Side-chain edits in a nanobody against a Ralstonia LuxR-type protein

The target is an HTH luxR-type domain-containing protein from Ralstonia.

Target sequence: MAWPHHPMLTTRQQDILRETAYGKSNAEIAQALNISVETVKTHVRQILMRLEARNRTQLAAMYQQALHHQGRWQ

Starting nanobody, numbered sequentially along the chain: EVQLVESGGGLVQPGGSLTLSCAASGFTFSNYVLAWYRQAPGKKRELVAFILRTGTPNYMDSVKGRFTISRDNAKNSVYLQMNSLRAEDTAVYYCAADSLRTFRDSWGQGTLVTVSS

Here is the predicted structure of the unmutated complex.
Amino acid sequence: MAWPHHPMLTTRQQDILRETAYGKSNAEIAQALNISVETVKTHVRQILMRLEARNRTQLAAMYQQALHHQGRWQ
Amino acid sequence: EVQLVESGGGLVQPGGSLTLSCAASGFTFSNYVLAWYRQAPGKKRELVAFILRTGTPNYMDSVKGRFTISRDNAKNSVYLQMNSLRAEDTAVYYCAADSLRTFRDSWGQGTLVTVSS
């Protein structure tokens, strides 16, 4: 199964998007990726802005739709 | 303290129906997007459906047409009506509340739905 890649996100932001899409909290993401909670918060805010999402639930929906389309964003 | 409590799960036969409920304490739902996630054994937790502050529902393709999400801000609750249940719907179901700047940082116990003949 290929992970979705979005052209406007950095590799780190792609990792954070994936974890966010599975419903992980900022603390859980920080632990999973071995980075600070503050770094996660900064990335989540940037991801929301770049993808024009209003909330993390919309990010999860976008990610799951991209998985359905073989890792391509729509 | 701030808590989300899921209920309504149980054992049901394929094609059956269940209604899940989630109530919040310690905060009000009115400014939140409300969502249901589920996690089957050995799988990652996945989004099932969400409902905007305005009441507009959204469904993932796997449940569209079978599940209905609704909210009752006066009762500080969100519901998931599940119809035409299939074995692949077997999971622990969790609710979540999400705002522009926050996501609830911990999951509750969830409510187990088992679809089996």
């Amino acid at each position: 199964m290929a992970w979705p890649h979005h052209p406007m996100l950095t590799t780190r932001q792609q990792d954070i998007l994936r974890e966010t899409a599975y419903g992980k909290s900022n603390a859980e993401i920080a632990q999973a990726l071995n980075i600070s909670v503050e770094t996660v918060k900064t990335h989540v805010r940037q991801i929301l802005m770049r993808l024009e999402a209003r909330n993390r639930t919309q990010l999860a929906a976008m990610y799951q739709q991209a998985l359905h389309h073989q890792g391509r964003w729509q | 303290e701030v808590q989300l409590v899921e209920s309504g799960g149980g054992l049901v036969q394929p094609g059956g129906s269940l209604t899940l409920s989630c109530a919040a304490s310690g905060f009000t739902f009115s400014n939140y997007v409300l969502a249901w996630y589920r996690q089957a054994p050995g799988k990652k937790r996945e989004l099932v459906a969400f409902i905007l502050r305005t009441g507009t529902p959204n469904y993932m393709d796997s449940v569209k047409g079978r599940f209905t999400i609704s909210r009752d801000n006066a009762k500080n609750s969100v519901y998931l009506q599940m119809n035409s249940l299939r074995a692949e719907d077997t999971a622990v179901y969790y609710c979540a509340a999400d705002s522009l700047r926050t996501f609830r940082d911990s999951w509750g116990q969830g409510t187990l739905v088992t679809v089996s003949s």

All structures and binding effects here are model predictions, and experiments might show otherwise.

The first variant, D98N/D105T, removes two negative charges from the binder's CDR3 and comes out far behind the starting design in the prediction. Asp98 originally rests against target Arg56 and hydrogen-bonds to the backbone of Arg56 and Thr57 and to the Thr57 side chain, while Asp105 lies against target Ser25. The variant cannot be placed reliably on the target, and the two effects cannot be separated. The starting sequence remains the working design.

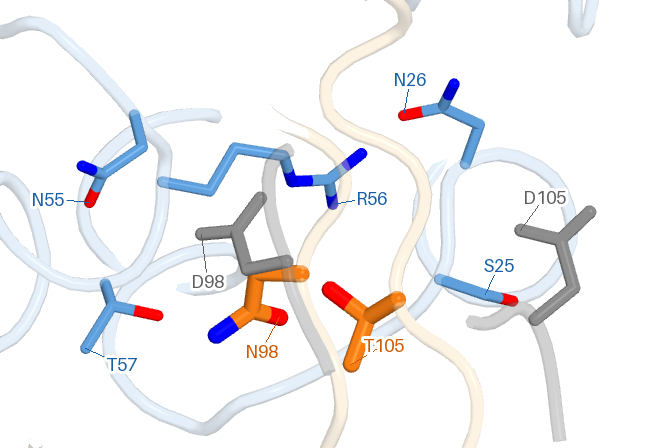
D98N/D105T laid onto the earlier pose, with old side chains gray, new ones orange, and target residues, including Ser25, Arg56 and Thr57, blue. Only one of the repeated predictions is pictured each time, with dashes for its possible hydrogen bonds; the description keeps to bonds found in a majority of the models.

D105T alone is also predicted to impair binding greatly. Aspartate's contact with target Ser25 looks modest, yet with a neutral, branched threonine in its place the model finds no dependable arrangement of the complex. The charge or shape of Asp105 apparently matters, and the previous result therefore says little about Asn98.

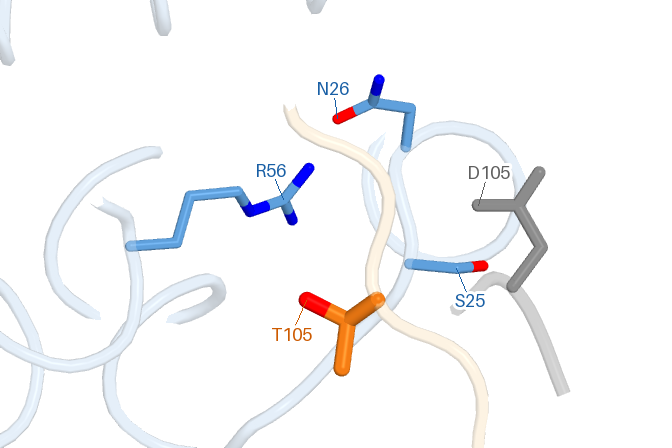
D105T laid onto the earlier pose, near target Ser25, Asn26 and Arg56.

With F50W, in CDR2, predicted affinity is lower. Phe50 sits against Thr57 and Ala61 on a target helix. Tryptophan's larger ring system may be hard to accommodate there, although the variant's placement is too uncertain to show a clash. Phe50 stays.

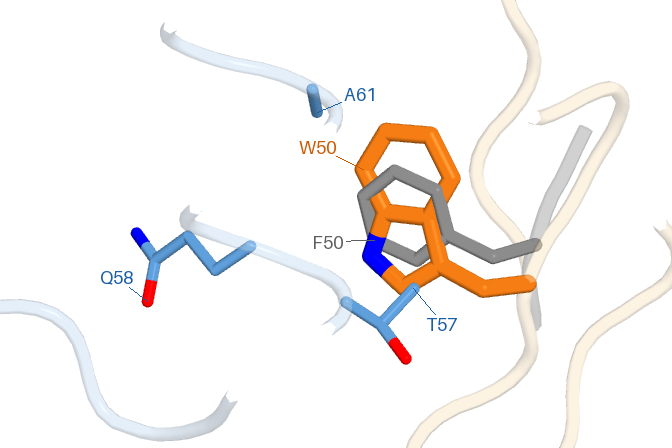
F50W beside target Thr57, Gln58 and Ala61.

S99K, in CDR3, leaves predicted affinity about the same. Neither serine nor lysine keeps a lasting contact with the target, which probably explains why the extra length and charge are tolerated. Binder Asp98 and Phe103 lose their close packing with target Arg56, at no evident net cost. The edit is not carried forward.

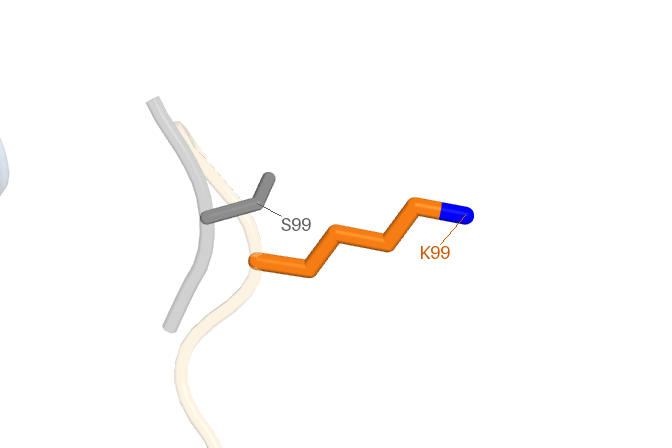
S99K, with no target residue near enough to be drawn.

A35T/L100D, which alters CDR1 and CDR3, comes out behind in the prediction. In the working design Ala35 just grazes target Thr57, and Leu100 leans on target Arg54. An aspartate might be expected to pair with that arginine, but there is no trustworthy structure of the variant to support the idea. Either edit could be responsible, and both are dropped.

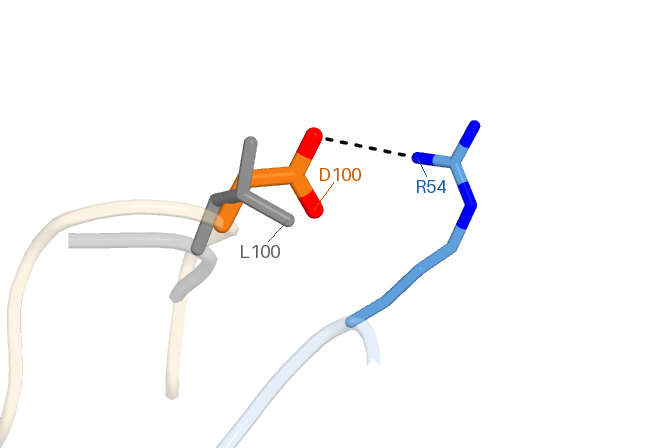
L100D next to target Arg54.

L52E, in CDR2, is predicted to improve binding. Leucine makes only glancing contact with target Gln58, whereas glutamate forms a salt bridge with target Arg54. The binder's own Arg53 lies close to that arginine in the starting design, so the new negative charge may also ease a repulsion. Glu52 joins the working design.

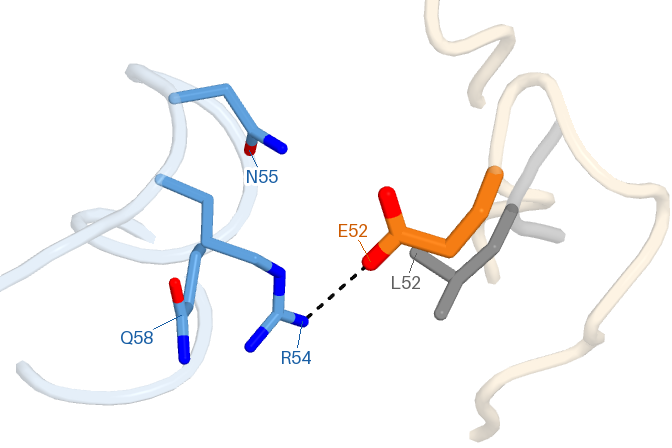
L52E with target Arg54, Asn55 and Gln58.

On this background, D98K/D105T gives much lower predicted affinity. Lysine brings a positive charge to the site where Asp98 hydrogen-bonds to target Arg56 and Thr57, and threonine replaces an aspartate that lightly touches target Ser25. The new contacts cannot be read with confidence. The charge reversal looks unfavorable, but D105T was already very costly alone, so the lysine's share is unknown.

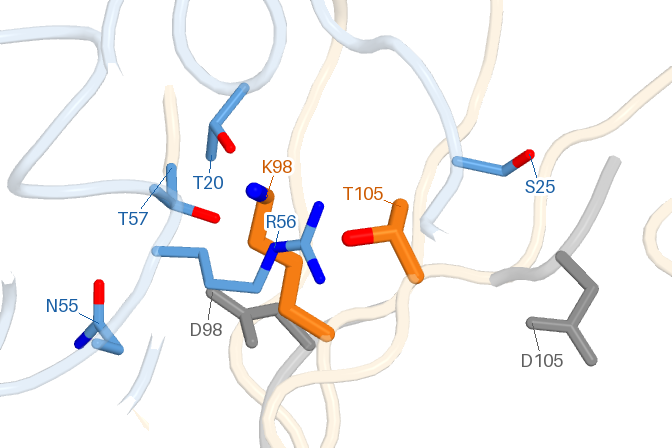
D98K/D105T laid onto the earlier pose, near target Ser25, Arg56 and Thr57.

S106N, at the end of CDR3, comes out roughly level with the working design in the prediction. Neither small polar residue engages the target consistently, so there seems to be little to gain or lose. Ser106 is retained.

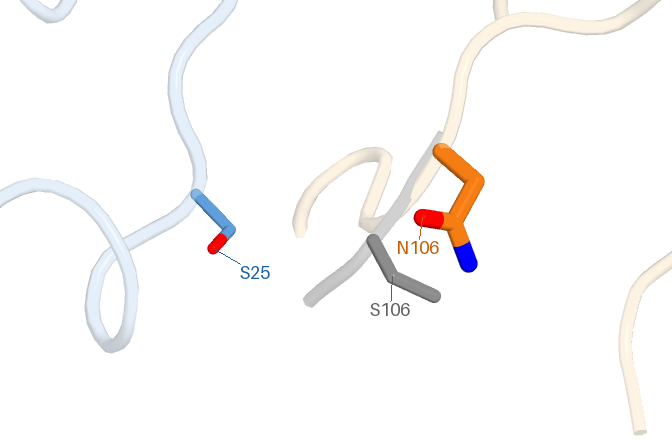
S106N with target Ser25.

The CDR3 pair F103L/R104Q comes out far ahead in the prediction. Phe103 lay against target Arg56, but Leu103 settles among target Lys41, Val44 and Arg45 and makes a backbone hydrogen bond to target Asn26. Position 104 stays peripheral, trading a light touch on target Ser25 for one on Asn26. Elsewhere, binder Asp105 gains packing with target Ser25 and a hydrogen bond to the Asn26 backbone, and binder Leu100 meets target Asn55, while Asp98 gives up its hydrogen bonds to target Thr57.

The loop appears to reseat itself. Leucine suits a surface formed by valine and the hydrocarbon stems of lysine and arginine, and removing Arg104 may reduce repulsion from this basic site. Neither edit can take the credit alone, and both enter the working design.

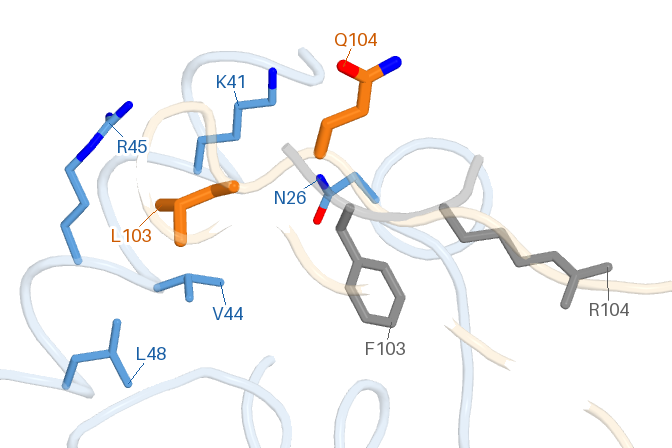
F103L/R104Q, with the old binder laid onto the new pose, near target Asn26, Lys41, Val44 and Arg45.

Shortening the new leucine with L103V lowers predicted affinity. Valine touches the same target residues, Lys41, Val44 and Arg45, and keeps the backbone hydrogen bond to Asn26, while binder Asp98 regains a bond to the backbone of target Thr57. These contacts do not explain the loss, though valine may fill the site less completely. Leu103 stays.

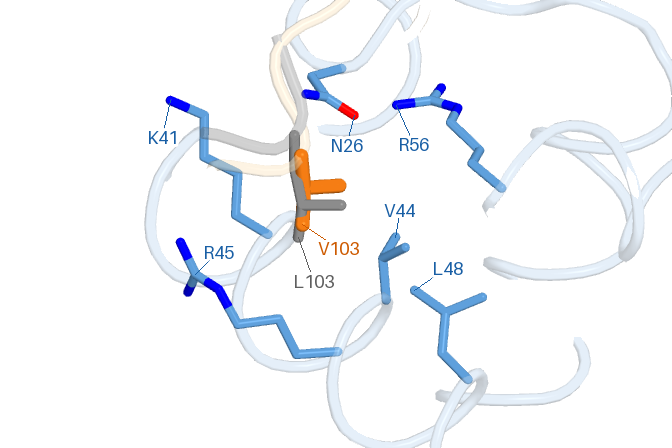
L103V among target Asn26, Lys41, Val44 and Arg45.

E52Y is predicted to impair binding severely. Glu52 by now has both a salt bridge to target Arg54 and a hydrogen bond to target Asn55. Tyrosine lies against the arginine but provides neither interaction, and binder Phe50 loses contact with target Gln58. Since glutamate outperforms both leucine and tyrosine, charge pairing seems more useful here than bulk.

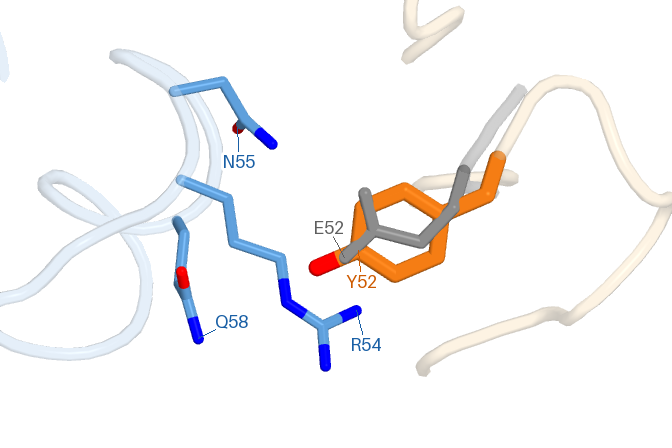
E52Y beside target Arg54, Asn55 and Gln58.

Predicted affinity is higher with L100V, in CDR3. Leucine rests on target Asn55, whereas the smaller valine only brushes Arg54 and Asn55, so no added contact accounts for the gain. A compact, branched side chain may simply suit the shape of the loop. Val100 is carried into the working design.

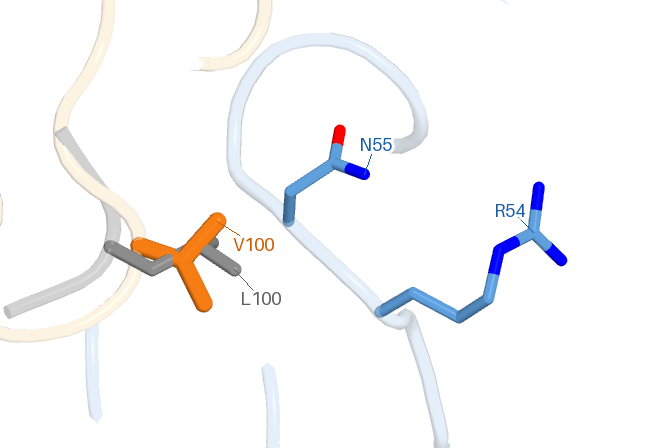
L100V near target Arg54 and Asn55.

F50Y/D105H falls far behind in the prediction. Tyr50 keeps phenylalanine's contacts with target Thr57 and Gln58 and adds Ala61. The disturbance is greater at position 105, where aspartate fits against target Ser25 and Asn26 and hydrogen-bonds to both the backbone and side chain of Asn26. Histidine merely skims target Gly23 and Arg56. The binder's framework residues Tyr37 and Arg45 also lose their hold on Gly23, and Asp98 loses the salt bridge it now makes with Arg56. This points toward histidine as the main problem, although F50Y is not tested alone.

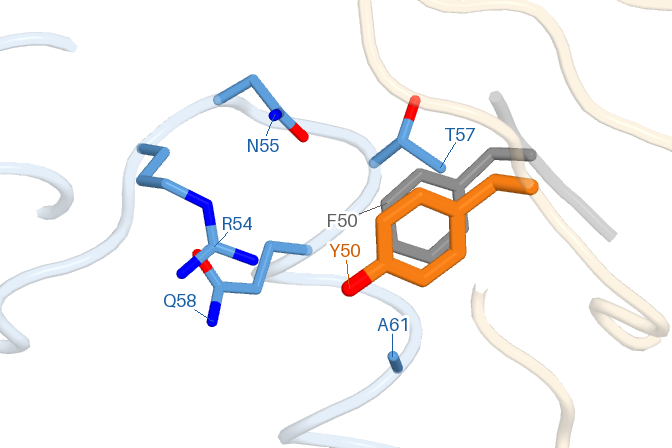
F50Y with target Thr57, Gln58 and Ala61.

The single edit D105Q is predicted to impair binding. Glutamine can form hydrogen bonds, but it is longer than aspartate and uncharged, and it lies against target Arg56 instead of bonding to Asn26. The salt bridge from binder Asp98 disappears, as do the contacts of binder Tyr37 with target Gly23 and binder Trp107 with target Ser25. Polarity alone appears insufficient at this position.

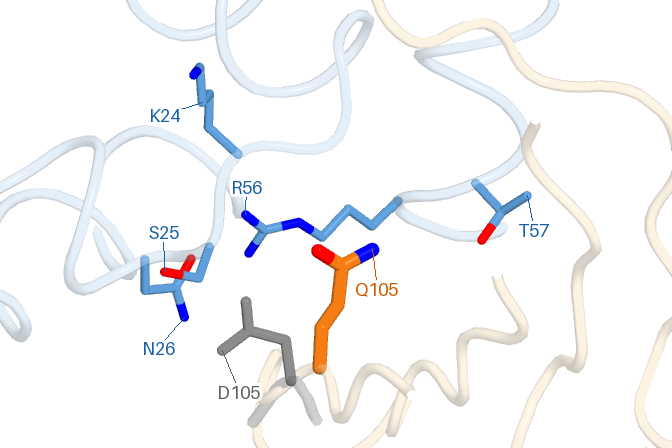
D105Q near target Ser25, Asn26 and Arg56.

For L103Q/Q104W, predicted affinity is much lower. Gln103 abandons leucine's site on target Lys41, Val44 and Arg45 and makes only faint contact with Arg56. Trp104 finds no lasting partner, whereas Gln104 hydrogen-bonds to target Lys41 in the working design. Binder Asp98 also loses its salt bridge, and Asp105 its bond to the backbone of target Asn26. A polar residue at 103, a bulky one at 104, or both may unseat the loop.

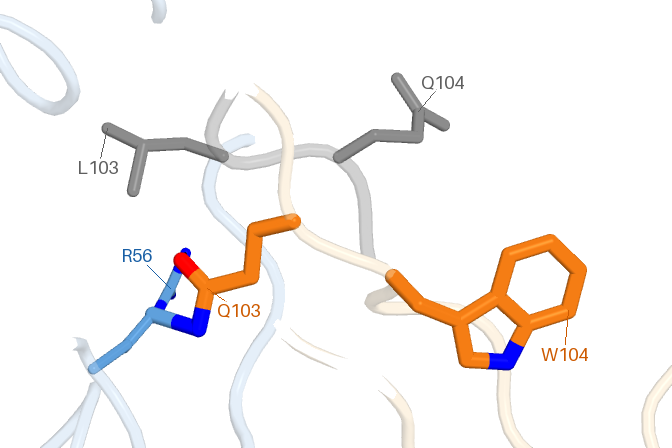
L103Q/Q104W, with the old binder laid onto the new pose, near target Arg56.

L103F/D105T comes out far behind the working design in the prediction. Phenylalanine reaches target Val44, Arg45, Leu48 and Arg56, and its backbone hydrogen bond goes to Arg56 rather than Asn26. Thr105 has no persistent contact, so neither position now holds target Asn26, and the Asp98 salt bridge is lost as well. Given the earlier cost of D105T alone, this variant cannot rank phenylalanine against leucine.

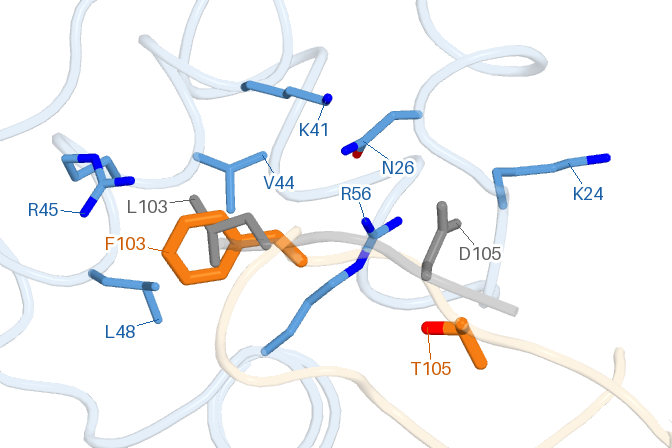
L103F/D105T among target Asn26, Val44, Arg45, Leu48 and Arg56.

D105M lowers predicted affinity. Like glutamine, the flexible methionine settles against target Arg56, and its nonpolar side chain cannot replace aspartate's hydrogen bonds to Asn26. Binder Tyr37 and Arg45 let go of target Gly23, and Asp98 again loses its salt bridge. The recurring pattern suggests that Asp105 helps position the surrounding interface.

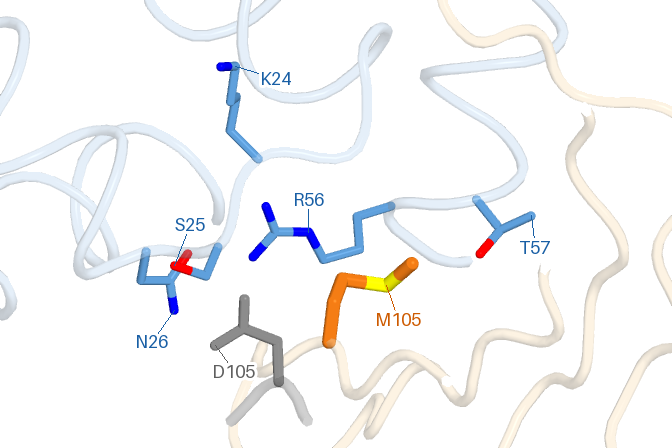
D105M beside target Ser25, Asn26 and Arg56.

V33A/D105T is predicted to impair binding greatly. In CDR1, trimming valine to alanine leaves only a slight contact with target Asn55. Thr105 gives up aspartate's interactions with target Ser25 and Asn26 and scarcely reaches Arg56, while binder Tyr37, Asp98 and Trp107 lose interactions too. Threonine could account for the whole decline, so the effect of Ala33 remains uncertain.

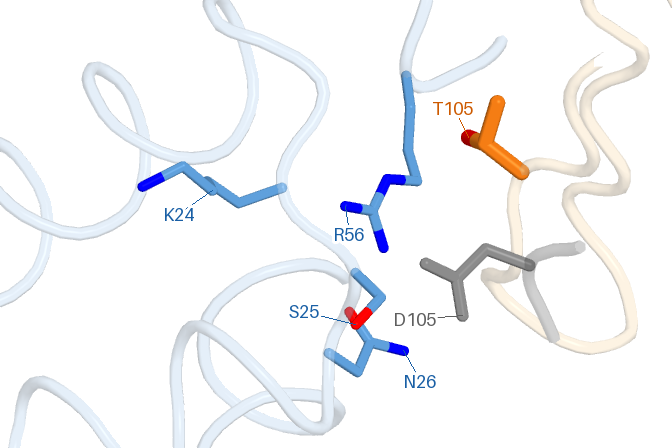
D105T near target Lys24, Ser25, Asn26 and Arg56.

With D105W, predicted affinity is far lower. The indole lies across target Gly23 and Arg56, and the hydrogen bonds to Asn26 are gone. Binder Tyr37 and Arg45 lose target Gly23, and binder Trp107 loses target Ser25. The penalty exceeds that of glutamine or methionine, perhaps because a large, rigid ring adapts less readily to the site. Asp105 is kept.

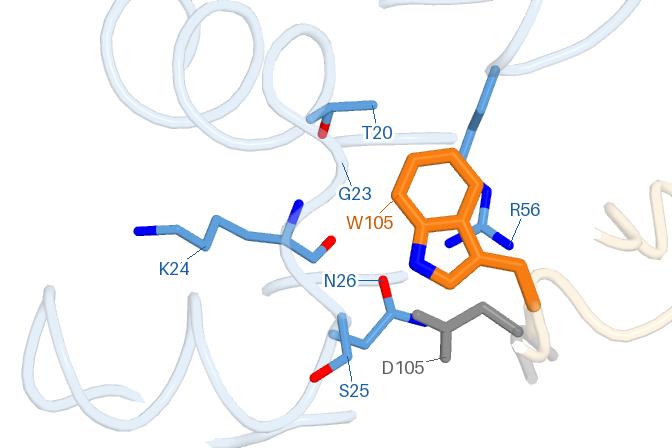
D105W among target Gly23, Ser25, Asn26 and Arg56.

The best design overall carries L52E/L100V/F103L/R104Q. It comes out far ahead of the start in the prediction, and its interface is modelled with confidence.

Final sequence: EVQLVESGGGLVQPGGSLTLSCAASGFTFSNYVLAWYRQAPGKKRELVAFIERTGTPNYMDSVKGRFTISRDNAKNSVYLQMNSLRAEDTAVYYCAADSVRTLQDSWGQGTLVTVSS

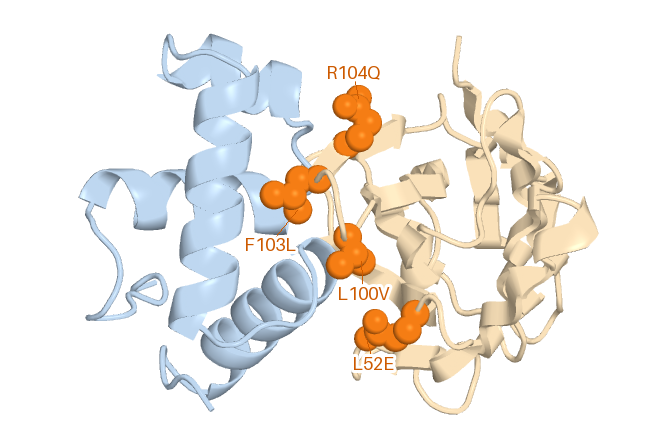
The final complex, with the target pale blue, the binder pale orange and side chains that differ from the start as orange spheres.

Against this target, the predictions favor well-placed acidic side chains facing a basic, polar surface. The clearest preferences are for Asp105, which hydrogen-bonds to target Asn26, and Glu52, which pairs with target Arg54 and bonds to Asn55. Asp98 supplies a salt bridge to target Arg56, although its importance is never tested in isolation.

In CDR3 the predictions also favor aliphatic residues of particular sizes: leucine over valine at 103, against target Lys41, Val44 and Arg45, but valine over leucine at 100. Gln104 accompanies Leu103 and bonds to target Lys41. Around these positions, binder Leu47, Phe50 and Met60 cover the target helix from Thr57 to Gln64, while binder Tyr37, Lys44, Arg45 and Trp107 meet the target stretch from Tyr22 to Ser25.

The predictions argue most firmly against replacing Asp105, whether with a polar, aliphatic or aromatic residue, and against giving up the charge at 52. They also disfavor tryptophan at 50, while the edits tried at 99 and 106, which lack lasting contact with the target, make little difference.